Tuning a nanobody against an ArsR-type protein

The starting design is a nanobody (VHH) modelled against the helices and loops of a bacterial HTH arsR-type domain-containing protein. All structures here, and all verdicts on binding, are computed rather than measured.

Target: MKEFLRVMKALSDPTRVKILKILERRSMCVCELQTALGSAQSTTSKHLKILEDAGLAASHKDGLWVNYTLADGRQSAYAASILGNLRHWLNDEGEIGDLLEDIERIDRYEILNKN

Starting binder: QVQLVESGGALVQPGGSLRLSCAASGFIFGIITVRWYRQAPGKEREWVAAITARSSRITYEDSVKGRFTISRDDARNTVYLQMNSLKPEDTAVYYCAAREVPERIPIGQRPPPYHWGQGTQVTVSS

Predicted complex (target, then binder):
Amino acid sequence: MKEFLRVMKALSDPTRVKILKILERRSMCVCELQTALGSAQSTTSKHLKILEDAGLAASHKDGLWVNYTLADGRQSAYAASILGNLRHWLNDEGEIGDLLEDIERIDRYEILNKN
Amino acid sequence: QVQLVESGGALVQPGGSLRLSCAASGFIFGIITVRWYRQAPGKEREWVAAITARSSRITYEDSVKGRFTISRDDARNTVYLQMNSLKPEDTAVYYCAAREVPERIPIGQRPPPYHWGQGTQVTVSS
Repeated sequence: MKEFLRVMKALSDPTRVKILKILERRSMCVCELQTALGSAQSTTSKHLKILEDAGLAASHKDGLWVNYTLADGRQSAYAASILGNLRHWLNDEGEIGDLLEDIERIDRYEILNKN
Repeated sequence: QVQLVESGGALVQPGGSLRLSCAASGFIFGIITVRWYRQAPGKEREWVAAITARSSRITYEDSVKGRFTISRDDARNTVYLQMNSLKPEDTAVYYCAAREVPERIPIGQRPPPYHWGQGTQVTVSS
């Protein structure tokens, strides 16, 4: 019961659903994710922690960067099932389309030019 | 100054058709994404359709698929929503919303905000 509810509670937030849809397309660092979502780093990191604890997302270090990806589903059968189905859901949502377009224009190595 | 002006709202009988227009000014039209929303009395504003800037992706809310068609006319800086087989449930104020999608979004910069029009009333009634 507890593992199932952890996965379901992790999905009960629009921002966390958006994070998962983004990570279906590519791995992202926190800075790239917060840029796409328009949110503070602390808020973005909290969402990622919740997703990680639920077995929906995973992180690894690559030099100075912490990269996030979808989890591989080994930690939870419930998370594996959700990730498999989520690939087919919400793809027609306008807000998801906006995010998926935006992430093609965001790169951790493109430094902000001051205006 | 950016502006969006909707037009074409009218009273129409069930089963009828309307074409709404969203005229855009002050935008670089070739890079704008446009979405249509509607709001019925006492209800929250809901998304209806979108046409994206560069991918030409067109998406629709499920209840309007097959009945509504979004299109763009770059020469007139206008986006259209063709609404066919109208139902009383389609009665609402229809809004267009648009943003420019730049080639690059630097780390730490927010994605561009949406600008909204004033809305046009569509009423489907006998």

Numbering runs sequentially along each chain, not by an antibody scheme. In CDR3, binder residues 104 to 108 lie along the target's C-terminal stretch and reach the helix carrying target C31, E32 and T35. Binder R35, R99 and R104 form salt bridges with an acidic surface comprising target D98, D102 and E110, while CDR2 and the framework meet target D92.

1. Binder V101 rests against target E101, and binder G108 hydrogen-bonds through its backbone to target T35. What does V101I + G108S do?

Result: The mutant is predicted to bind far more weakly, with no reliable placement on the target. Both replacements add bulk, so crowding is plausible, but neither can be singled out.

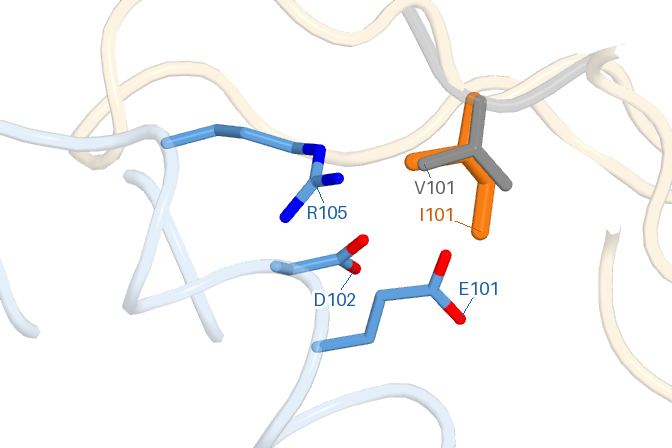
V101I near target E101, D102 and R105, with the old side chain gray, the new one orange and target residues blue. These views use one predicted model apiece and draw its polar contacts as dashes; the text counts only contacts that most of the models share.

2. Binder P106, in CDR3, lies against target L112. How does P106L fare?

Result: The modelled interaction gets stronger, and this becomes the best design so far. Leucine touches target E110 and I111 as well as L112, probably because its longer nonpolar side chain covers more of that loop.

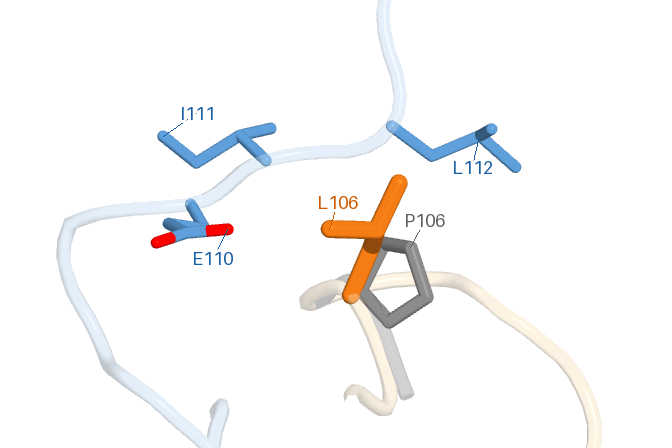
P106L beside target E110, I111 and L112.

3. Binder I107 now nestles among target C31, E32, R108 and I111, with backbone hydrogen bonds to target E110 and L112. What comes of switching isomers with I107L?

Result: The replacement is predicted to be very harmful, and no dependable binding mode emerges. Leucine branches farther from the backbone than isoleucine, but there are no contacts to show whether that is the cause.

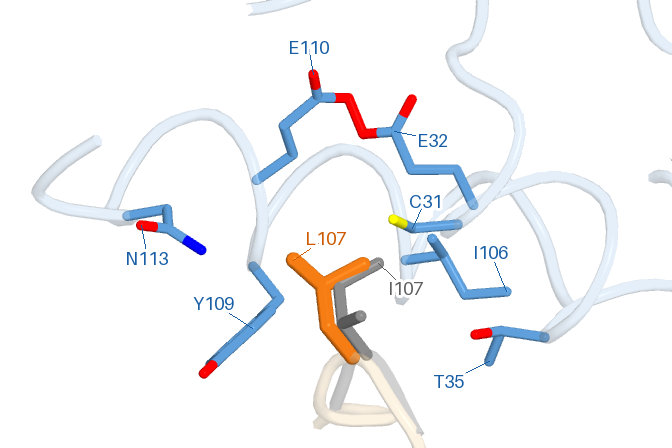
I107L among target residues including C31, E32, T35 and E110.

4. Binder R54, in CDR2, sits near the likewise positive target R105, which binder E103 only grazes. What happens with R54Y + E103P?

Result: This is expected to be a much stronger binder, and both replacements carry forward. Binder Y54 lies against target E101 and R105 and hydrogen-bonds to E101 through its backbone, while binder P103 stays peripheral. Binder S55 gains a hydrogen bond to target E101 and binder I105 one to the backbone of target D107, although binder T33 and V101 let go of target E101. Trading charge repulsion for aromatic packing may explain the gain, but this mutant cannot separate the two replacements.

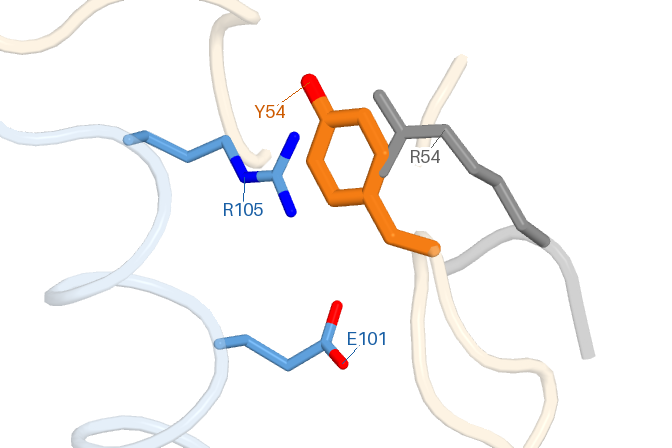
R54Y beside target E101 and R105.

5. With binder Y54 against target E101 and R105, and binder P103 skimming R105, what does Y54R + P103R do?

Result: The modelled interaction gets much weaker. Binder R54 finds no lasting partner, R103 remains marginal, and S55 loses its hydrogen bond to target E101. Added positive charge near target R105 and the missing aromatic ring could both contribute.

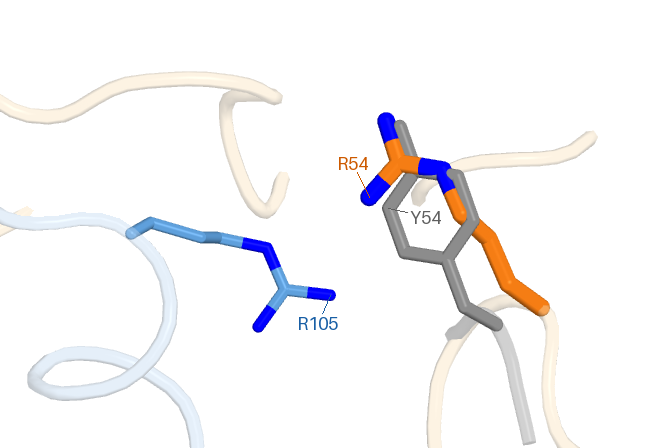
Y54R with target R105.

6. In the best design so far, binder I107 touches target C31, E32, R108, E110 and I111. How does I107L behave in this setting?

Result: Here it is predicted to be harmless, though it is not kept. Leucine preserves those contacts and the backbone bonds to target E110 and L112. Perhaps a better-anchored binder can absorb a change of shape that the earlier design could not.

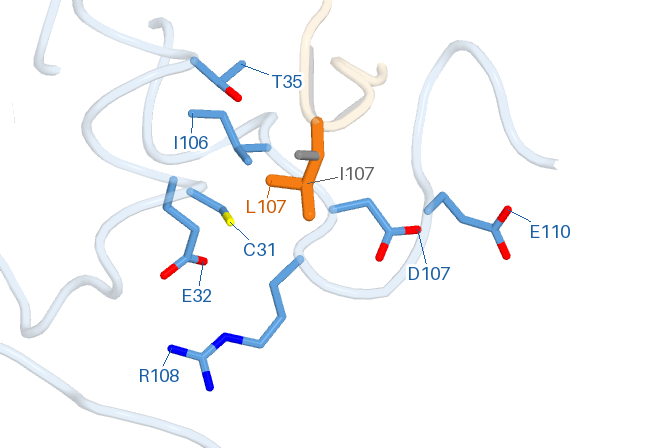
I107L among target residues including C31, E32, R108 and E110.

7. Binder Y54 still contacts target E101 and R105. What does Y54R do alone, with binder P103 left in place?

Result: The mutant is far inferior by the score. Arginine makes no stable contact, binder T52 and S55 lose contacts with target E101, and binder I105 loses its backbone bond to target D107. This isolates the tyrosine as important, probably because its ring can lie against target R105 where arginine is repelled.

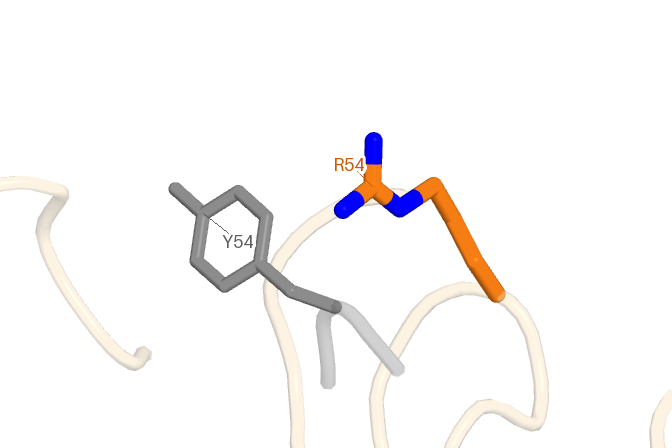
Y54R, with no target residue near enough to draw.

8. Binder T33, in CDR1, lightly brushes target D98, as binder P103 does target R105. What follows from T33Y + P103D?

Result: Predicted binding is much weaker. Binder Y33 presses against target D98 and E101, but binder Y54 loses its backbone bond to target E101 and its contact with R105. Binder R35 also loses its bond to target G94. The new ring may displace its neighbours, though the aspartate could share the blame.

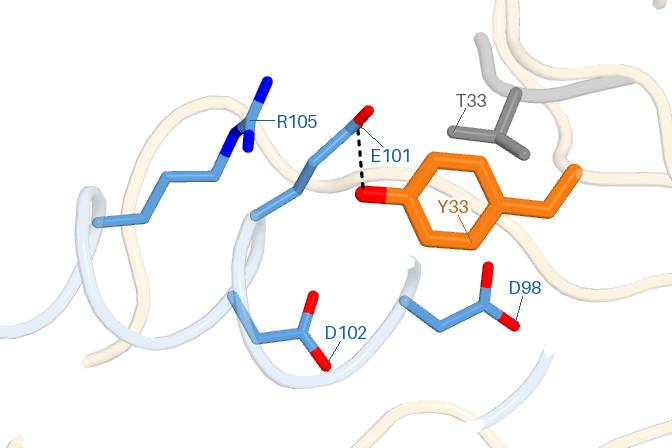
T33Y near target D98, E101, D102 and R105.

9. Binder L106 leans on target E110 and L112. What is the effect of introducing a positive charge with L106K?

Result: The replacement is predicted to be harmful. Lysine touches target E110 without forming a salt bridge and gives up L112, while binder I107 loses its backbone bonds to both. Nonpolar contact with target L112 may help keep the backbones aligned.

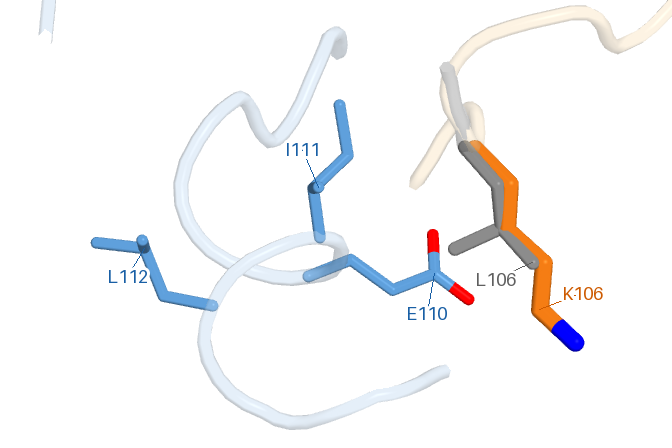
L106K beside target E110, I111 and L112.

10. Binder T52 touches target E101, and binder I107 sits between the target's C31 helix and C-terminal loop. How does T52S + I107L compare?

Result: The modelled interaction is about the same, and neither replacement is kept. The smaller serine scarcely reaches target E101, while leucine retains the backbone bonds and most of the packing. Binder T33 and A53 gain hydrogen bonds to target E101 as binder S55 loses one, which may even things out.

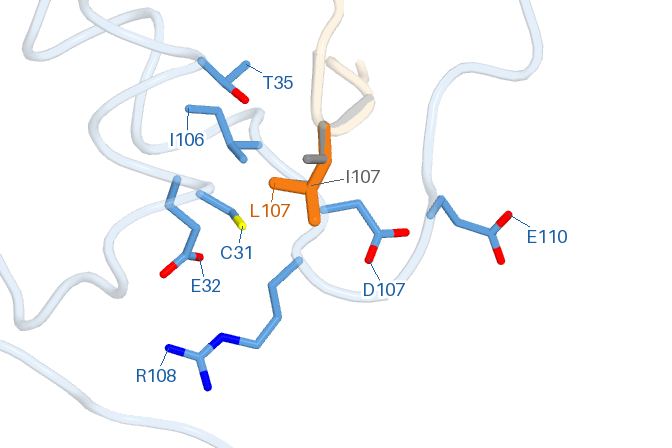
I107L near target residues including C31, E32, D107 and R108.

11. Binder P102 only just reaches target R105, and the backbone of binder G108 bonds to target T35. What about P102M + G108E?

Result: A far weaker binder is expected, and its position on the target is uncertain. Losing either proline's rigidity or glycine's compactness could disturb CDR3, but the two effects cannot be told apart.

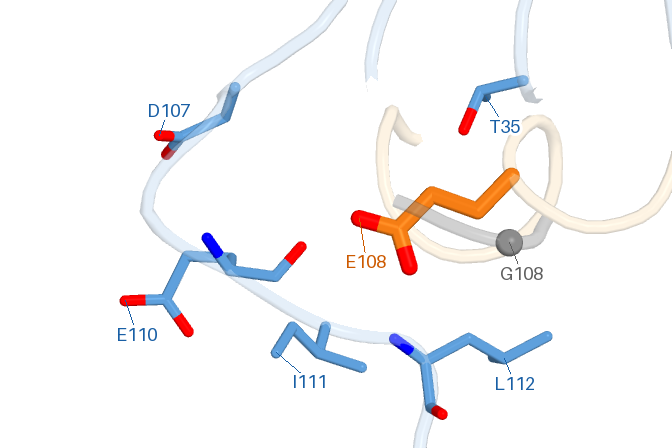
G108E near target T35, D107, E110, I111 and L112.

12. Binder P112, late in CDR3, makes only glancing contact with target D102. What does P112S change?

Result: The mutant is predicted to bind more tightly and becomes the best design so far. Serine has no persistent target contact, so its own contacts do not explain the gain. Binder A53 gains a backbone hydrogen bond to target E101 and binder V101 settles against the same residue, suggesting an indirect adjustment of the loops.

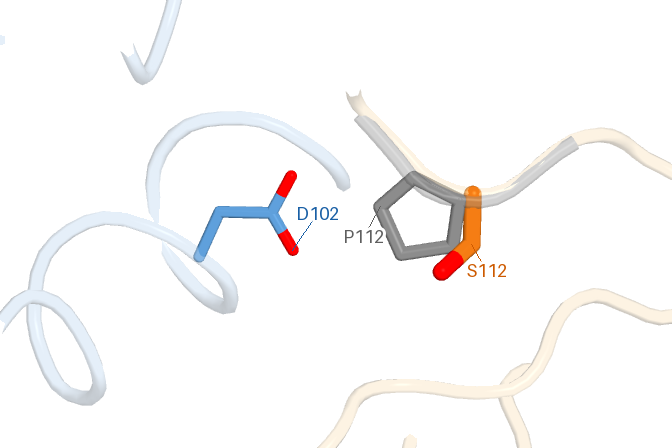
P112S with target D102.

13. Binder R104 forms salt bridges with target D107 and E110, while binder P111 rests on target G38. How does R104H + P111N fare?

Result: The pair is predicted to be very harmful, leaving no trustworthy arrangement of the complex. Histidine, shorter and mostly neutral, is unlikely to sustain both salt bridges, although losing the proline may also matter.

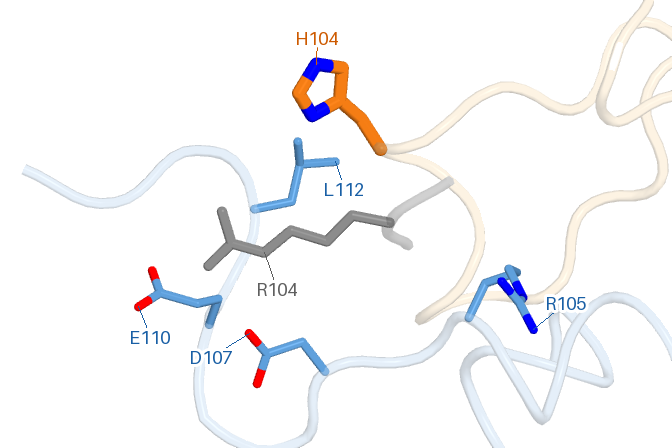
R104H near target R105, D107, E110 and L112.

14. Binder L106 contacts target E110 and L112. What happens when L106P restores the starting residue?

Result: Predicted binding is essentially unchanged, and leucine stays. Proline now reaches both target E110 and L112, whereas it originally lay against L112 alone. Leucine's earlier advantage therefore seems to depend on the rest of the design.

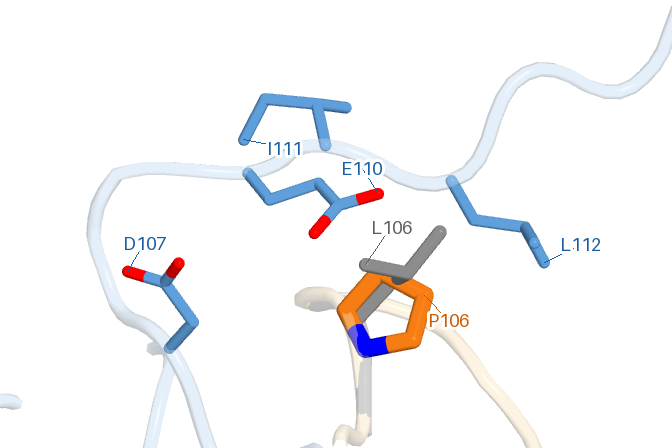
L106P beside target D107, E110, I111 and L112.

15. Binder I105 fits against target D102, R105 and I106, and pairs its backbone with those of target R105 and D107. What does I105Q do?

Result: The modelled interaction gets far weaker, with no convincing placement of the binder. A polar amide probably suits this partly nonpolar site poorly, and the isoleucine's packing may also support the backbone pairing.

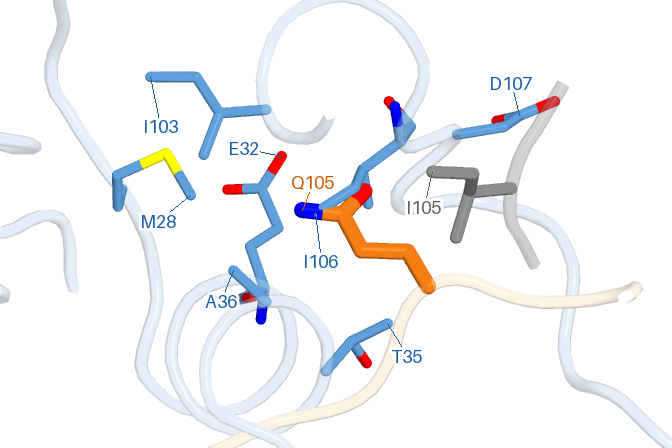
I105Q among target residues including E32, A36, I106 and D107.

16. Binder Y54 lies on target R105 and bonds to target E101, while binder L106 touches target E110 and L112. What comes of Y54G + L106P?

Result: The mutant is predicted to bind much more weakly, and it shifts on the target. Glycine holds no contact, proline hardly reaches target E110, and binder T52 and A53 lose contacts with target E101. Since L106P alone is neutral in this design, removing the tyrosine is the likelier cause.

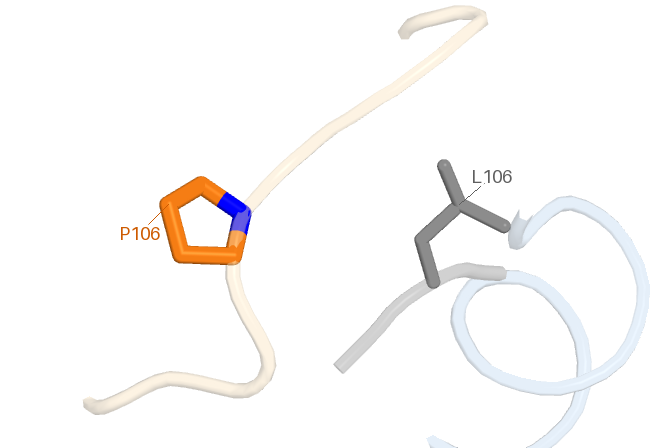
L106P, with no target residue close enough to show.

17. Binder I58, in CDR2, has no consistent contact with the target. What is the effect of I58T?

Result: It is predicted to be harmless but is not adopted. Threonine also stays clear of the target, which probably explains the tolerance. Binder S55 and R57 lose hydrogen bonds to target E101 and N91 respectively, while binder T33 gains one to target E101.

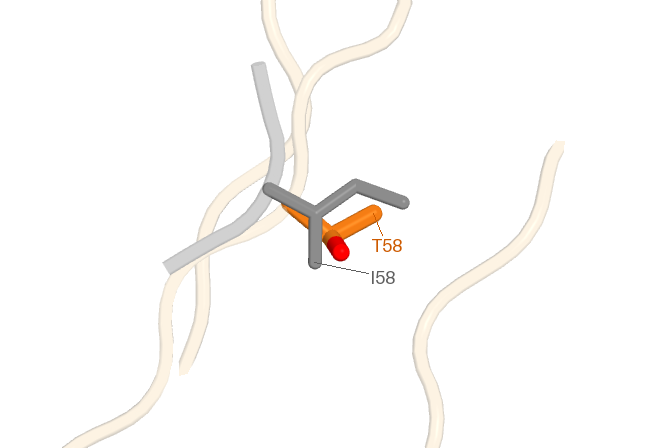
I58T, with no target residue within drawing range.

The best design overall is mutant 12, which carries R54Y + E103P + P106L + P112S. It has a confidently modelled interface and is predicted to bind far more tightly than the start.

Final binder: QVQLVESGGALVQPGGSLRLSCAASGFIFGIITVRWYRQAPGKEREWVAAITAYSSRITYEDSVKGRFTISRDDARNTVYLQMNSLKPEDTAVYYCAAREVPPRILIGQRPSPYHWGQGTQVTVSS

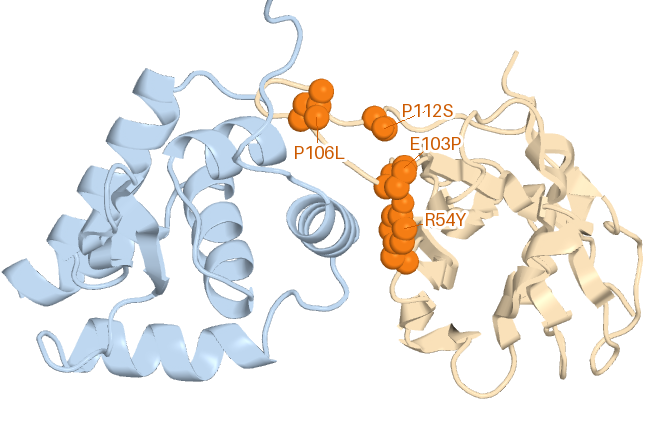
The whole final complex, with the target pale blue, the binder pale orange and the side chains that differ from the start as orange spheres.

The predictions favor a CDR3 that pairs its backbone with the target's C-terminal stretch and supports that pairing with nonpolar side chains. On the binder, this means isoleucine at 105, leucine at 106 and isoleucine at 107. Proline at 106 and leucine at 107 match these only in the later designs. In CDR2, the predictions favor tyrosine at 54 against target R105, with small neighbours hydrogen-bonding to target E101. Serine is preferred to proline at binder 112, apparently for indirect reasons. Binder R35, R99 and R104 complement the target's acidic D98, D102, D107 and E110, though none is tested alone.

The predictions disfavor arginine at binder 54, glutamine at 105 and lysine at 106. On evidence from paired replacements only, they also caution against glycine at binder 54, a bulky ring at 33, histidine at 104 and giving up the glycine at 108.